A phenylalanine with a lysine-rich helix for a neighbour marks this site on the target, a ubiquinol-cytochrome c chaperone domain-containing protein from an unclassified alphaproteobacterium. The binder is a nanobody, numbered sequentially along its chain. Every structure here is computed rather than measured, and so is every conclusion about binding.

Target sequence: MFAFLSKQGRQRTKAARGLYATVMGASRNPAFFSVYNVPDTVEGRFEVLAMHGGVLVNRLSSPEMGSEGIKLAQAFFDVMFRDLDWSLREMGIGDLGVPRRVKKMMSAFKGRAVAYDEALKSGAGDVKHALIRNMYGMAQEISSSKLDMMVSYMQECAKKLADIELADFQQGKVILPELKLPEELDKNTKEECEENGSKEAA

Starting nanobody: EVQLVESGGGVVQPGGSLRLSCVASRIDVSDFAIAWYRQTPGNQRDWLATITMFGRIYYADSVKGRFTVSRDNAKNTVYLQMNSLRPEDTALYYCRDIFSQYWGQGTLVTVSS

Modelled complex:
């Protein structure tokens, strides 16, 4: 499809870039890696991005969004993987391997979106299992309480996105919930700082 | 450019079944949202079903429960399985990438009394 042949296609791509910027911003929160033990590797960073992107495309592809939602989900997918292709090349990854790696990541993203959608419809237990499988692997350890917080975060992402109308998505504007810190870390931060009982410095 | 070719149409009695094929070339069918439509002479094309690039499938109320979409990535093909066919299902059937402005030749389904 030639975007320059369609005014609607150019507007859709612009919206998709805005949505992608928000998804990428949320995915770059260092707490996913430092607090919630997602491996801080190219693969682990992709899994966090795929989780956020998956929840978004699942909402856009829902029946109430109609065909325009599906088109926007496709545009988001295209923006995301164009950016990932560019990012791999910027990291100095051998150029001959980039197209194959991107195609593998595209397939993985589609699988993640389906898995997270099914899990979110089933409940917290299934969300937990999907997170273990996709982000942590069978050998990776995360405490039960931190994993429950990740489950709650995913559920909150889905709920917040469910309240957003197509028109807002078409403007490229979306807000995702804040990733919460464990109470023990928040409590220690208050004691050391005295003033702000609050959040990691960004 | 996406090329999608419909096939599998034919003549069938009411209550019968047919499976239509939508074969893609030059693209990986799993990377696109593909939709099925049908048209009778002198009328607008009616949307029937869509399979997204994520594998999620949506149906028009008029065919829900009777028609099933599936995708075989190895054959680069999307299928429309039509069961419990009725005379009003007689139409020219098309598949299309949801962004395309072009229609193929379609495949004719006739449900004869």
């Amino acid at each position: 499809m030639f975007a320059f042949l369609s005014k609607q296609g150019r507007q859709r791509t612009k919206a998709a870039r805005g949505l992608y910027a928000t998804v990428m911003g949320a995915s770059r929160n260092p707490a996913f890696f430092s607090v919630y033990n997602v491996p801080d590797t190219v693969e682990g960073r992709f899994e966090v991005l795929a989780m956020h992107g998956g929840v978004l495309v699942n909402r856009l592809s829902s029946p109430e969004m109609g065909s325009e939602g599906i088109k926007l989900a496709q545009a988001f997918f295209d923006v995301m993987f164009r950016d990932l292709d560019w990012s791999l090349r910027e990291m100095g990854i051998g150029d001959l391997g980039v197209p194959r790696r991107v195609k593998k990541m595209m397939s993985a993203f589609k699988g993640r979106a389906v898995a997270y959608d099914e899990a979110l419809k089933s409940g917290a237990g299934d969300v937990k299992h999907a997170l273990i499988r996709n982000m942590y692997g069978m050998a990776q350890e995360i405490s039960s309480s931190k994993l429950d917080m990740m489950v709650s975060y995913m559920q909150e992402c889905a709920k917040k996105l469910a309240d957003i109308e197509l028109a807002d998505f078409q403007q490229g504007k979306v807000i995702l919930p804040e990733l919460k810190l464990p109470e023990e870390l928040d409590k220690n931060t208050k004691e050391e700082c005295e003033e702000n009982g609050s959040k990691e410095a960004a | 450019e996406v090329q999608l070719v419909e096939s599998g149409g034919g003549v069938v009695q009411p209550g019968g079944s047919l499976r239509l094929s939508c074969v893609a070339s030059r693209i990986d069918v799993s990377d696109f949202a593909i939709a099925w439509y049908r048209q009778t002479p002198g009328n607008q094309r009616d949307w029937l079903a869509t399979i997204t690039m994520f594998g999620r499938i949506y149906y028009a109320d008029s065919v829900k429960g009777r028609f099933t979409v599936s995708r075989d990535n190895a054959k680069n093909t999307v299928y429309l399985q039509m069961n419990s066919l009725r005379p009003e299902d007689t139409a020219l059937y098309y598949c299309r990438d949801i962004f395309s402005q072009y229609w193929g030749q379609g495949t004719l389904v006739t449900v004869s009394s």

The starting nanobody, which the prediction cannot place reliably, is the first working design. Target residues are labelled as such, and all others are the nanobody's.

## Variant 1

D28→Y in CDR1 is predicted to weaken binding. Neither version settles into a dependable pose, so contacts cannot explain the difference.

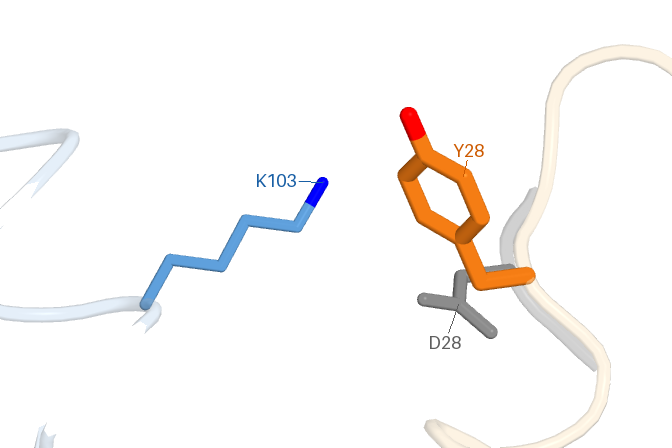
D28→Y near target K103, with the old side chain gray, the new one orange and target residues blue. Dashes in these pictures mark polar contacts in a single prediction; some don't hold up in repeat predictions, and the text doesn't count them.

## Variant 2

F54→L in CDR2 is predicted to strengthen binding greatly. A defined pose emerges, with L54 against target V57, K110 and A113. Leucine probably fits a hydrophobic niche too tight for an aromatic ring. This becomes the working design.

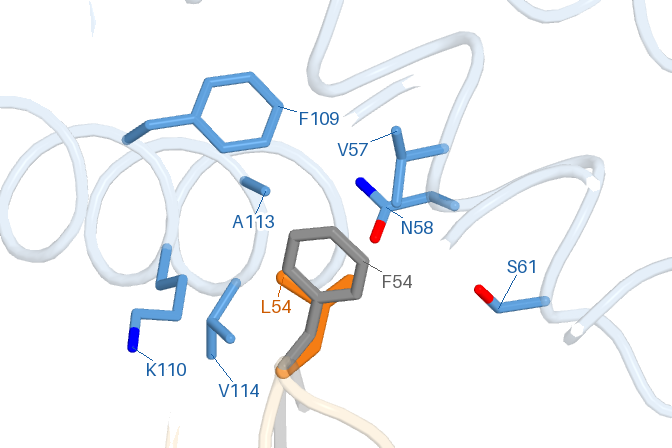
F54→L among target V57, K110 and A113.

## Variant 3

With F32→V, T52→P, R56→S and I98→R, predicted affinity is far lower. The pose becomes uncertain. Previously, T52 and I98 rested on target I70, and R56 formed a salt bridge with target D117. Arginine at 98 might be repelled by target K71, but no mutation is isolated.

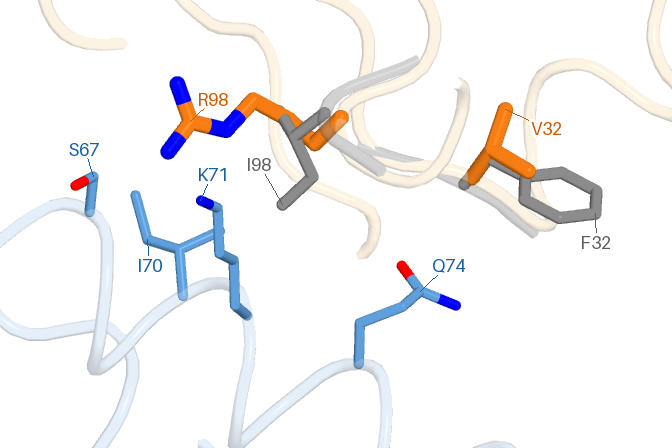
I98→R and F32→V, overlaid on the earlier pose, near target I70, K71 and Q74.

## Variant 4

D31→I, T52→I and I98→Y together are predicted to diminish binding sharply. No reliable pose remains. The mutations remove the carboxylate that paired with target K103 and K110, and enlarge both residues lying against target I70, possibly crowding it.

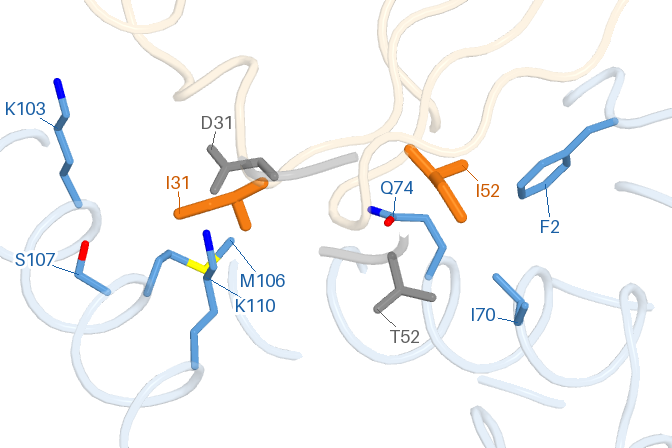
D31→I and T52→I with target I70, K103 and K110.

## Variant 5

Combining D28→P, D31→R and R56→Y is predicted to weaken binding greatly. The nanobody can no longer be placed with confidence. Each replaced residue had made a salt bridge, D28 with target K103, and arginine at 31 would bring positive charge toward the target's lysines. Any of these changes could contribute.

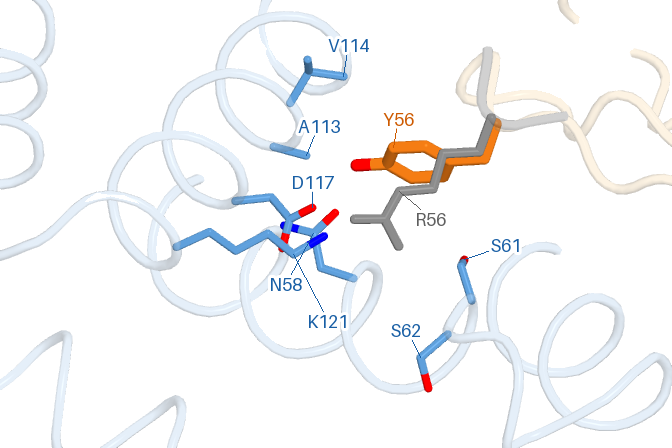
R56→Y, overlaid on the earlier pose, near target D117 and K121.

## Variant 6

For D31→I alone, predicted affinity is about unchanged. Isoleucine keeps the backbone hydrogen bond to target Q74, still touches target M106 and adds target F77. The salt bridges from positions 31 and 28 disappear, so nonpolar contact seems to compensate for them. This mutation alone therefore does not explain variant 4. D31 stays.

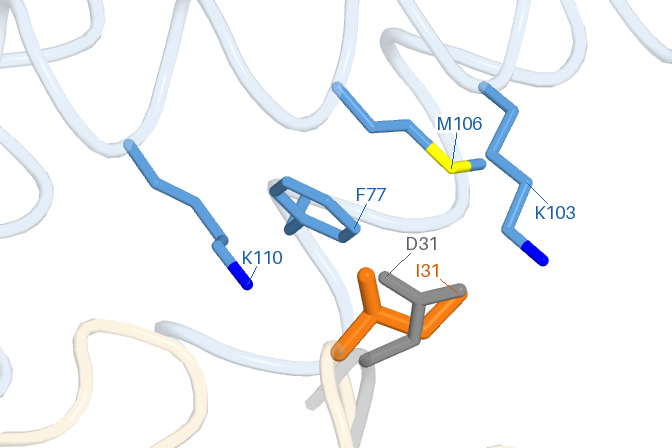
D31→I beside target F77, K103, M106 and K110.

## Variant 7

F32→S, M53→I, L54→F and I57→L are predicted to diminish binding severely. The pose is again unresolved. M53 had lain against target Q74, F77 and K110, while positions 32 and 57 made little contact. Restoring F54 reverses variant 2, making it the likeliest cause.

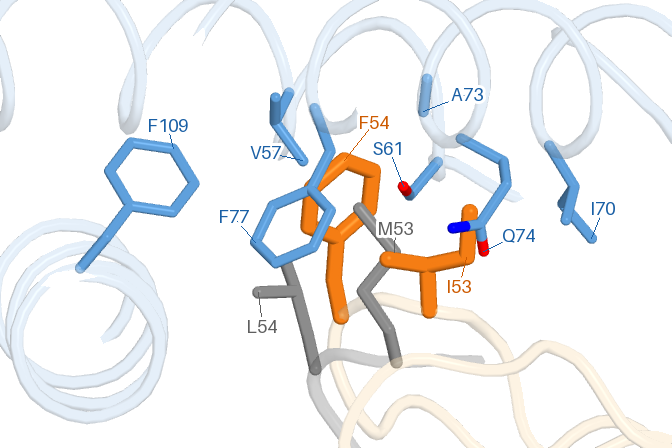
L54→F and M53→I, overlaid on the earlier pose, near target V57, Q74 and F77.

## Variant 8

Predicted affinity is much lower with S30→R, A33→Q and F99→Y. No trustworthy pose results. S30 had hydrogen-bonded to target K110, the backbone of A33 to target Q74, and F99 had leaned on target R12, K71 and Q74. All the replacements are larger, so crowding is plausible.

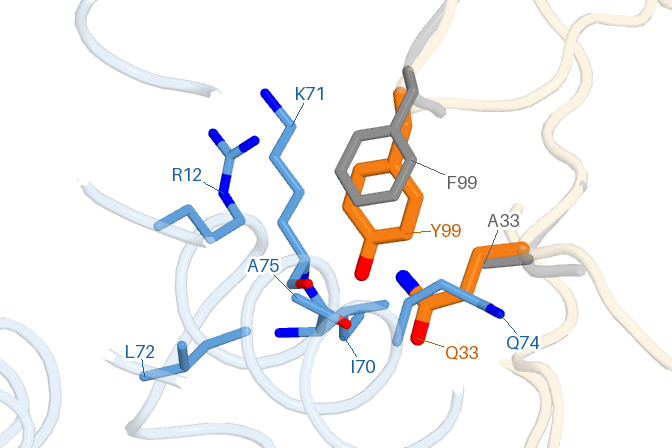
F99→Y and A33→Q, overlaid on the earlier pose, near target R12, K71 and Q74.

## Variant 9

D28→G, S30→P, L54→Y and I98→M are predicted to weaken binding greatly. The placement turns unreliable. Another aromatic ring at 54 may be too bulky, although the side chains that engaged target K103 and K110 from positions 28 and 30 are also gone.

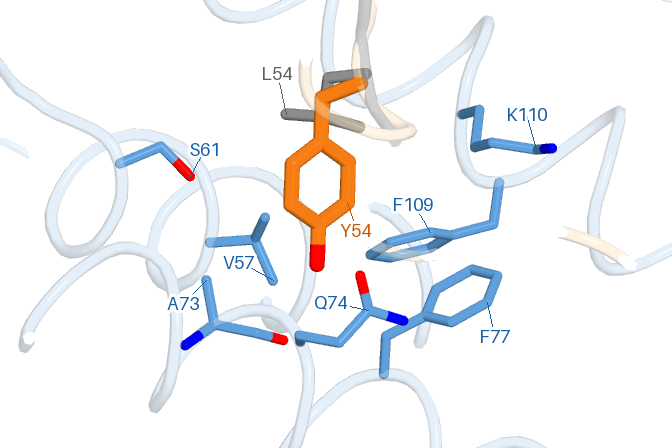
L54→Y, overlaid on the earlier pose, near target V57, F109 and K110.

## Variant 10

I98→L in CDR3 is predicted to diminish binding. Both isomers touch target I70 and K71, so the contacts offer no explanation. I98 stays.

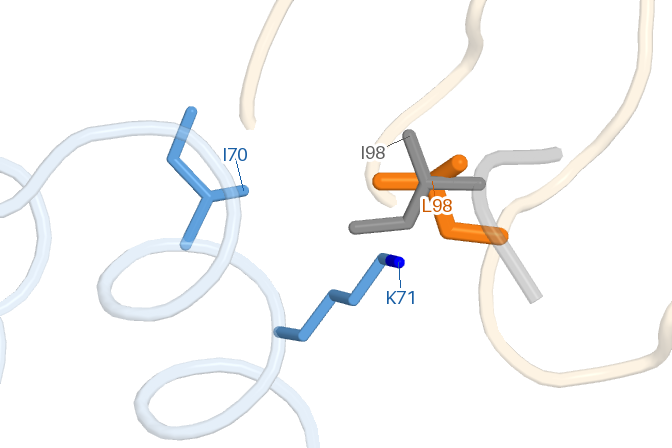
I98→L against target I70 and K71.

## Variant 11

With F32→K, M53→L, I98→T and Q101→N, predicted affinity is higher. L53 keeps only target F77 from methionine's contacts, K32 grazes target Q74 and D78, and T98 withdraws from target I70 and K71. N101 makes no lasting contact, while L54 gains target N58. A lysine near acidic target D78 may help, but the contacts do not clearly explain the gain. All four mutations enter the working design.

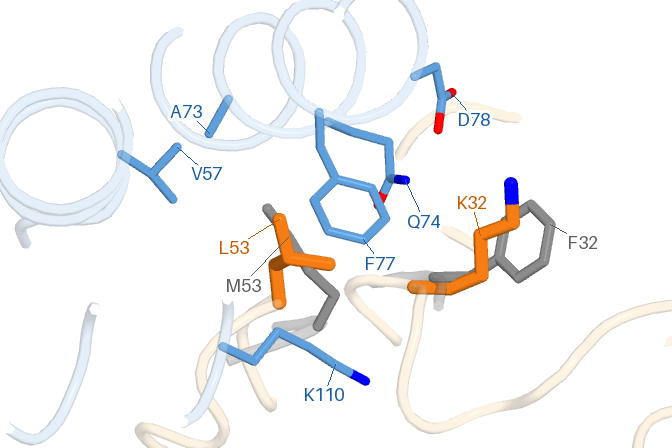
M53→L and F32→K near target Q74, F77 and D78.

## Variant 12

S30→G, L54→I and Y58→L are predicted to weaken binding. I54 keeps target N58 but loses target V57, K110 and A113, suggesting that branching near the backbone fits this niche poorly. G30 and L58 also give up side-chain hydrogen bonds, to target K110 and the backbone of target S61 respectively.

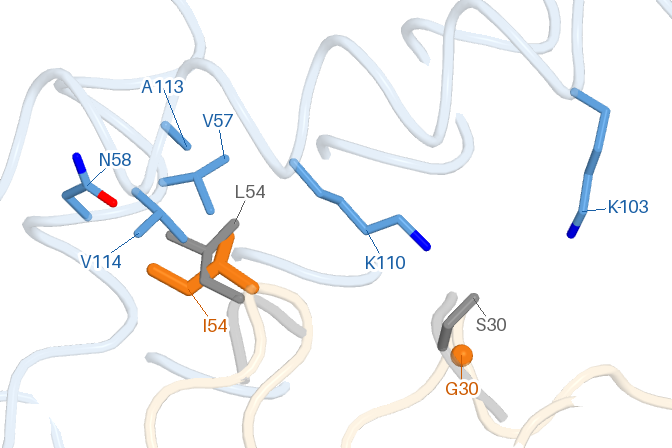
L54→I and S30→G near target V57, N58, K110 and A113.

## Variant 13

D31→F is predicted to boost binding. Aspartate's salt bridges give way to a ring lying across target F77, K103, M106 and K110, and the backbone bond to target Q74 survives. Lysines have long hydrocarbon stems, and phenylalanine probably covers this surface more fully than isoleucine did. F31 joins the working design.

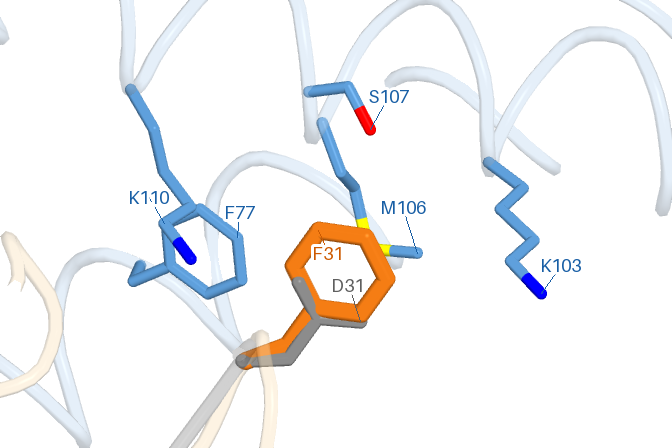
D31→F among target F77, K103, M106 and K110.

## Variant 14

F31→D, K32→S, T98→I and N101→Q give a lower predicted affinity. D31 regains its salt bridges, but the ring's broad contact is lost, as is a salt bridge that K32 now makes with target D78. Extra contact from I98 to target I70 and Q74 apparently does not compensate. The result agrees with variant 13.

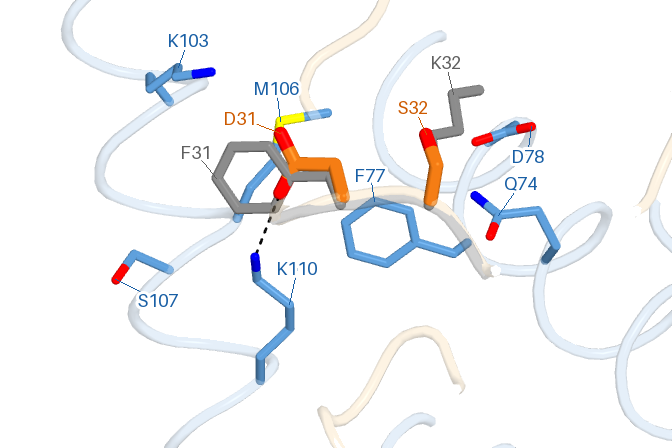
F31→D and K32→S near target F77, D78, K103 and K110.

## Variant 15

S30→G is predicted to leave binding essentially unchanged. In the current working design, position 30 bonds to target K110 only through its backbone, which glycine preserves. S30 stays.

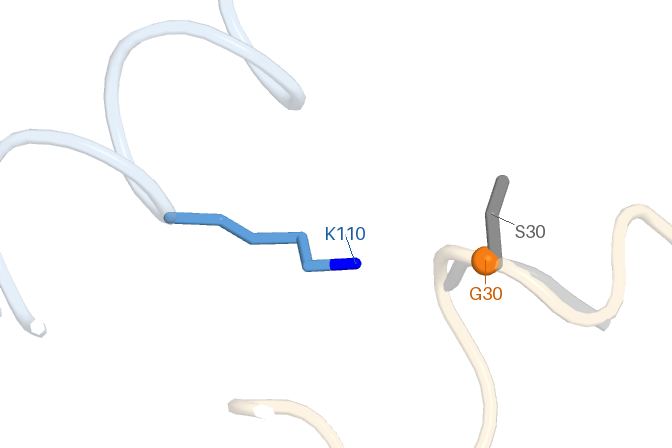
S30→G beside target K110.

## Variant 16

A33→L, I34→M and Y58→L are predicted to strengthen binding. The pose shifts. L33 trades alanine's backbone bond to target Q74 for contact with target I70, K71 and Q74, while M34 has no steady target partner. L58 keeps target I70 but leaves target P63, and R56 takes over tyrosine's bond to the backbone of target S61. L53 gains target K110.

The salt bridges to target D78 and D117 vanish. Better nonpolar packing may outweigh them, though no single mutation can be credited. All three are carried into the working design.

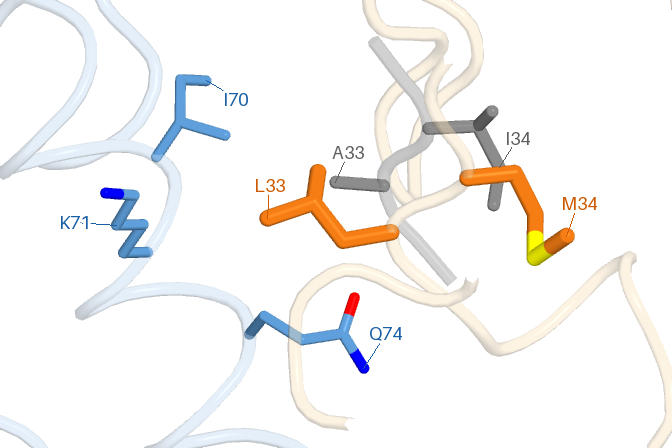
A33→L and I34→M near target I70, K71 and Q74.

## Variant 17

L54→S is predicted to diminish binding drastically. Serine loses leucine's contacts with target V57, K110 and A113, and neighbouring L53 slips off target K110. A small polar side chain probably leaves the niche unfilled. L54 stays.

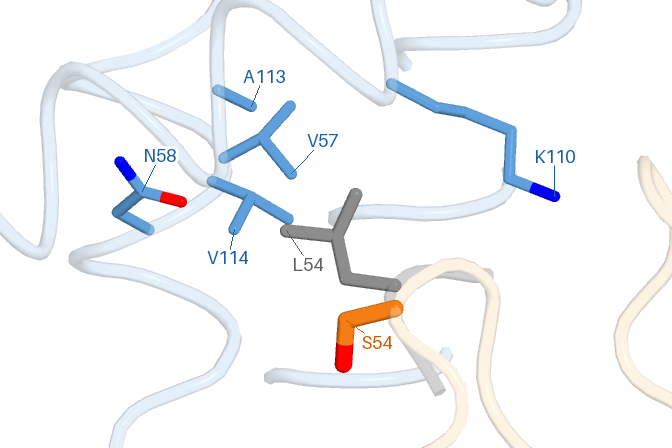
L54→S near target V57, K110 and A113.

## Variant 18

With F31→I, L53→S and N101→D, predicted affinity is far lower. No dependable pose is found. F31 and L53 had both covered target F77 and K110, whereas N101 only brushed target A3 and F4. Shrinking both hydrophobic residues is the probable cause, although the added charge is not tested separately.

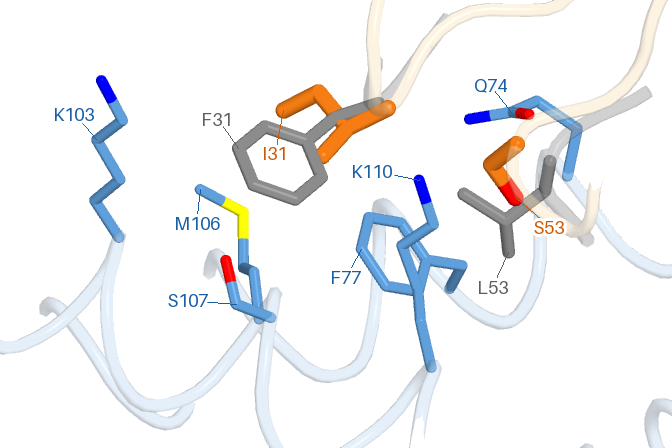
F31→I and L53→S, overlaid on the earlier pose, near target F77, M106 and K110.

## The final design

Variant 16 is the best overall, with a confidently modelled interface and a predicted affinity far higher than at the start. It carries D31→F, F32→K, A33→L, I34→M, M53→L, F54→L, Y58→L, I98→T and Q101→N.

Final sequence: EVQLVESGGGVVQPGGSLRLSCVASRIDVSFKLMAWYRQTPGNQRDWLATITLLGRILYADSVKGRFTVSRDNAKNTVYLQMNSLRPEDTALYYCRDTFSNYWGQGTLVTVSS

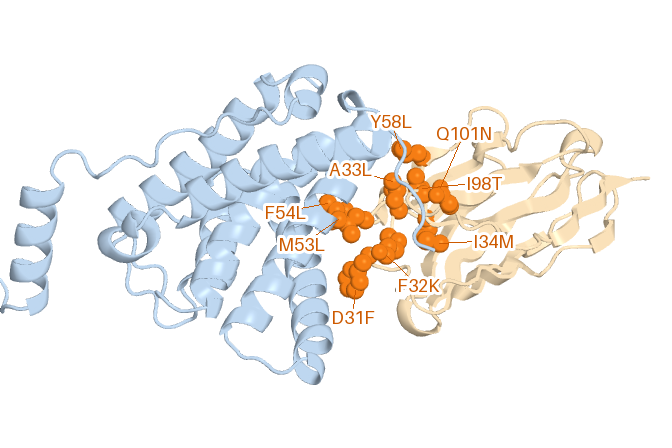
The final complex, with the target pale blue, the nanobody pale orange and side chains that differ from the start as orange spheres.

## What this target wants

The predictions favor well-fitted hydrophobic side chains on this helical surface, despite its many charges. The clearest preferences are leucine at 54, against target V57, K110 and A113, and phenylalanine at 31, across target F77, M106 and the nearby lysines.

Other contacts have less direct support. L53 also covers target F77, while L33, T52 and L58 gather around target I70, and F99 lies against target R12, K71, Q74 and A75. D28 pairs with target K103, R56 bonds to the backbone of target S61, and the nanobody's backbone at 30, 31 and 53 bonds to target Q74 or K110.

The predictions argue against phenylalanine or serine at 54 and, less firmly, tyrosine or isoleucine there. They also disfavor tyrosine at 28 and leucine in place of isoleucine at 98, each tested in an earlier design. Several salt bridges disappear as predicted affinity rises, so the predictions favor keeping close nonpolar packing over preserving every charge pair.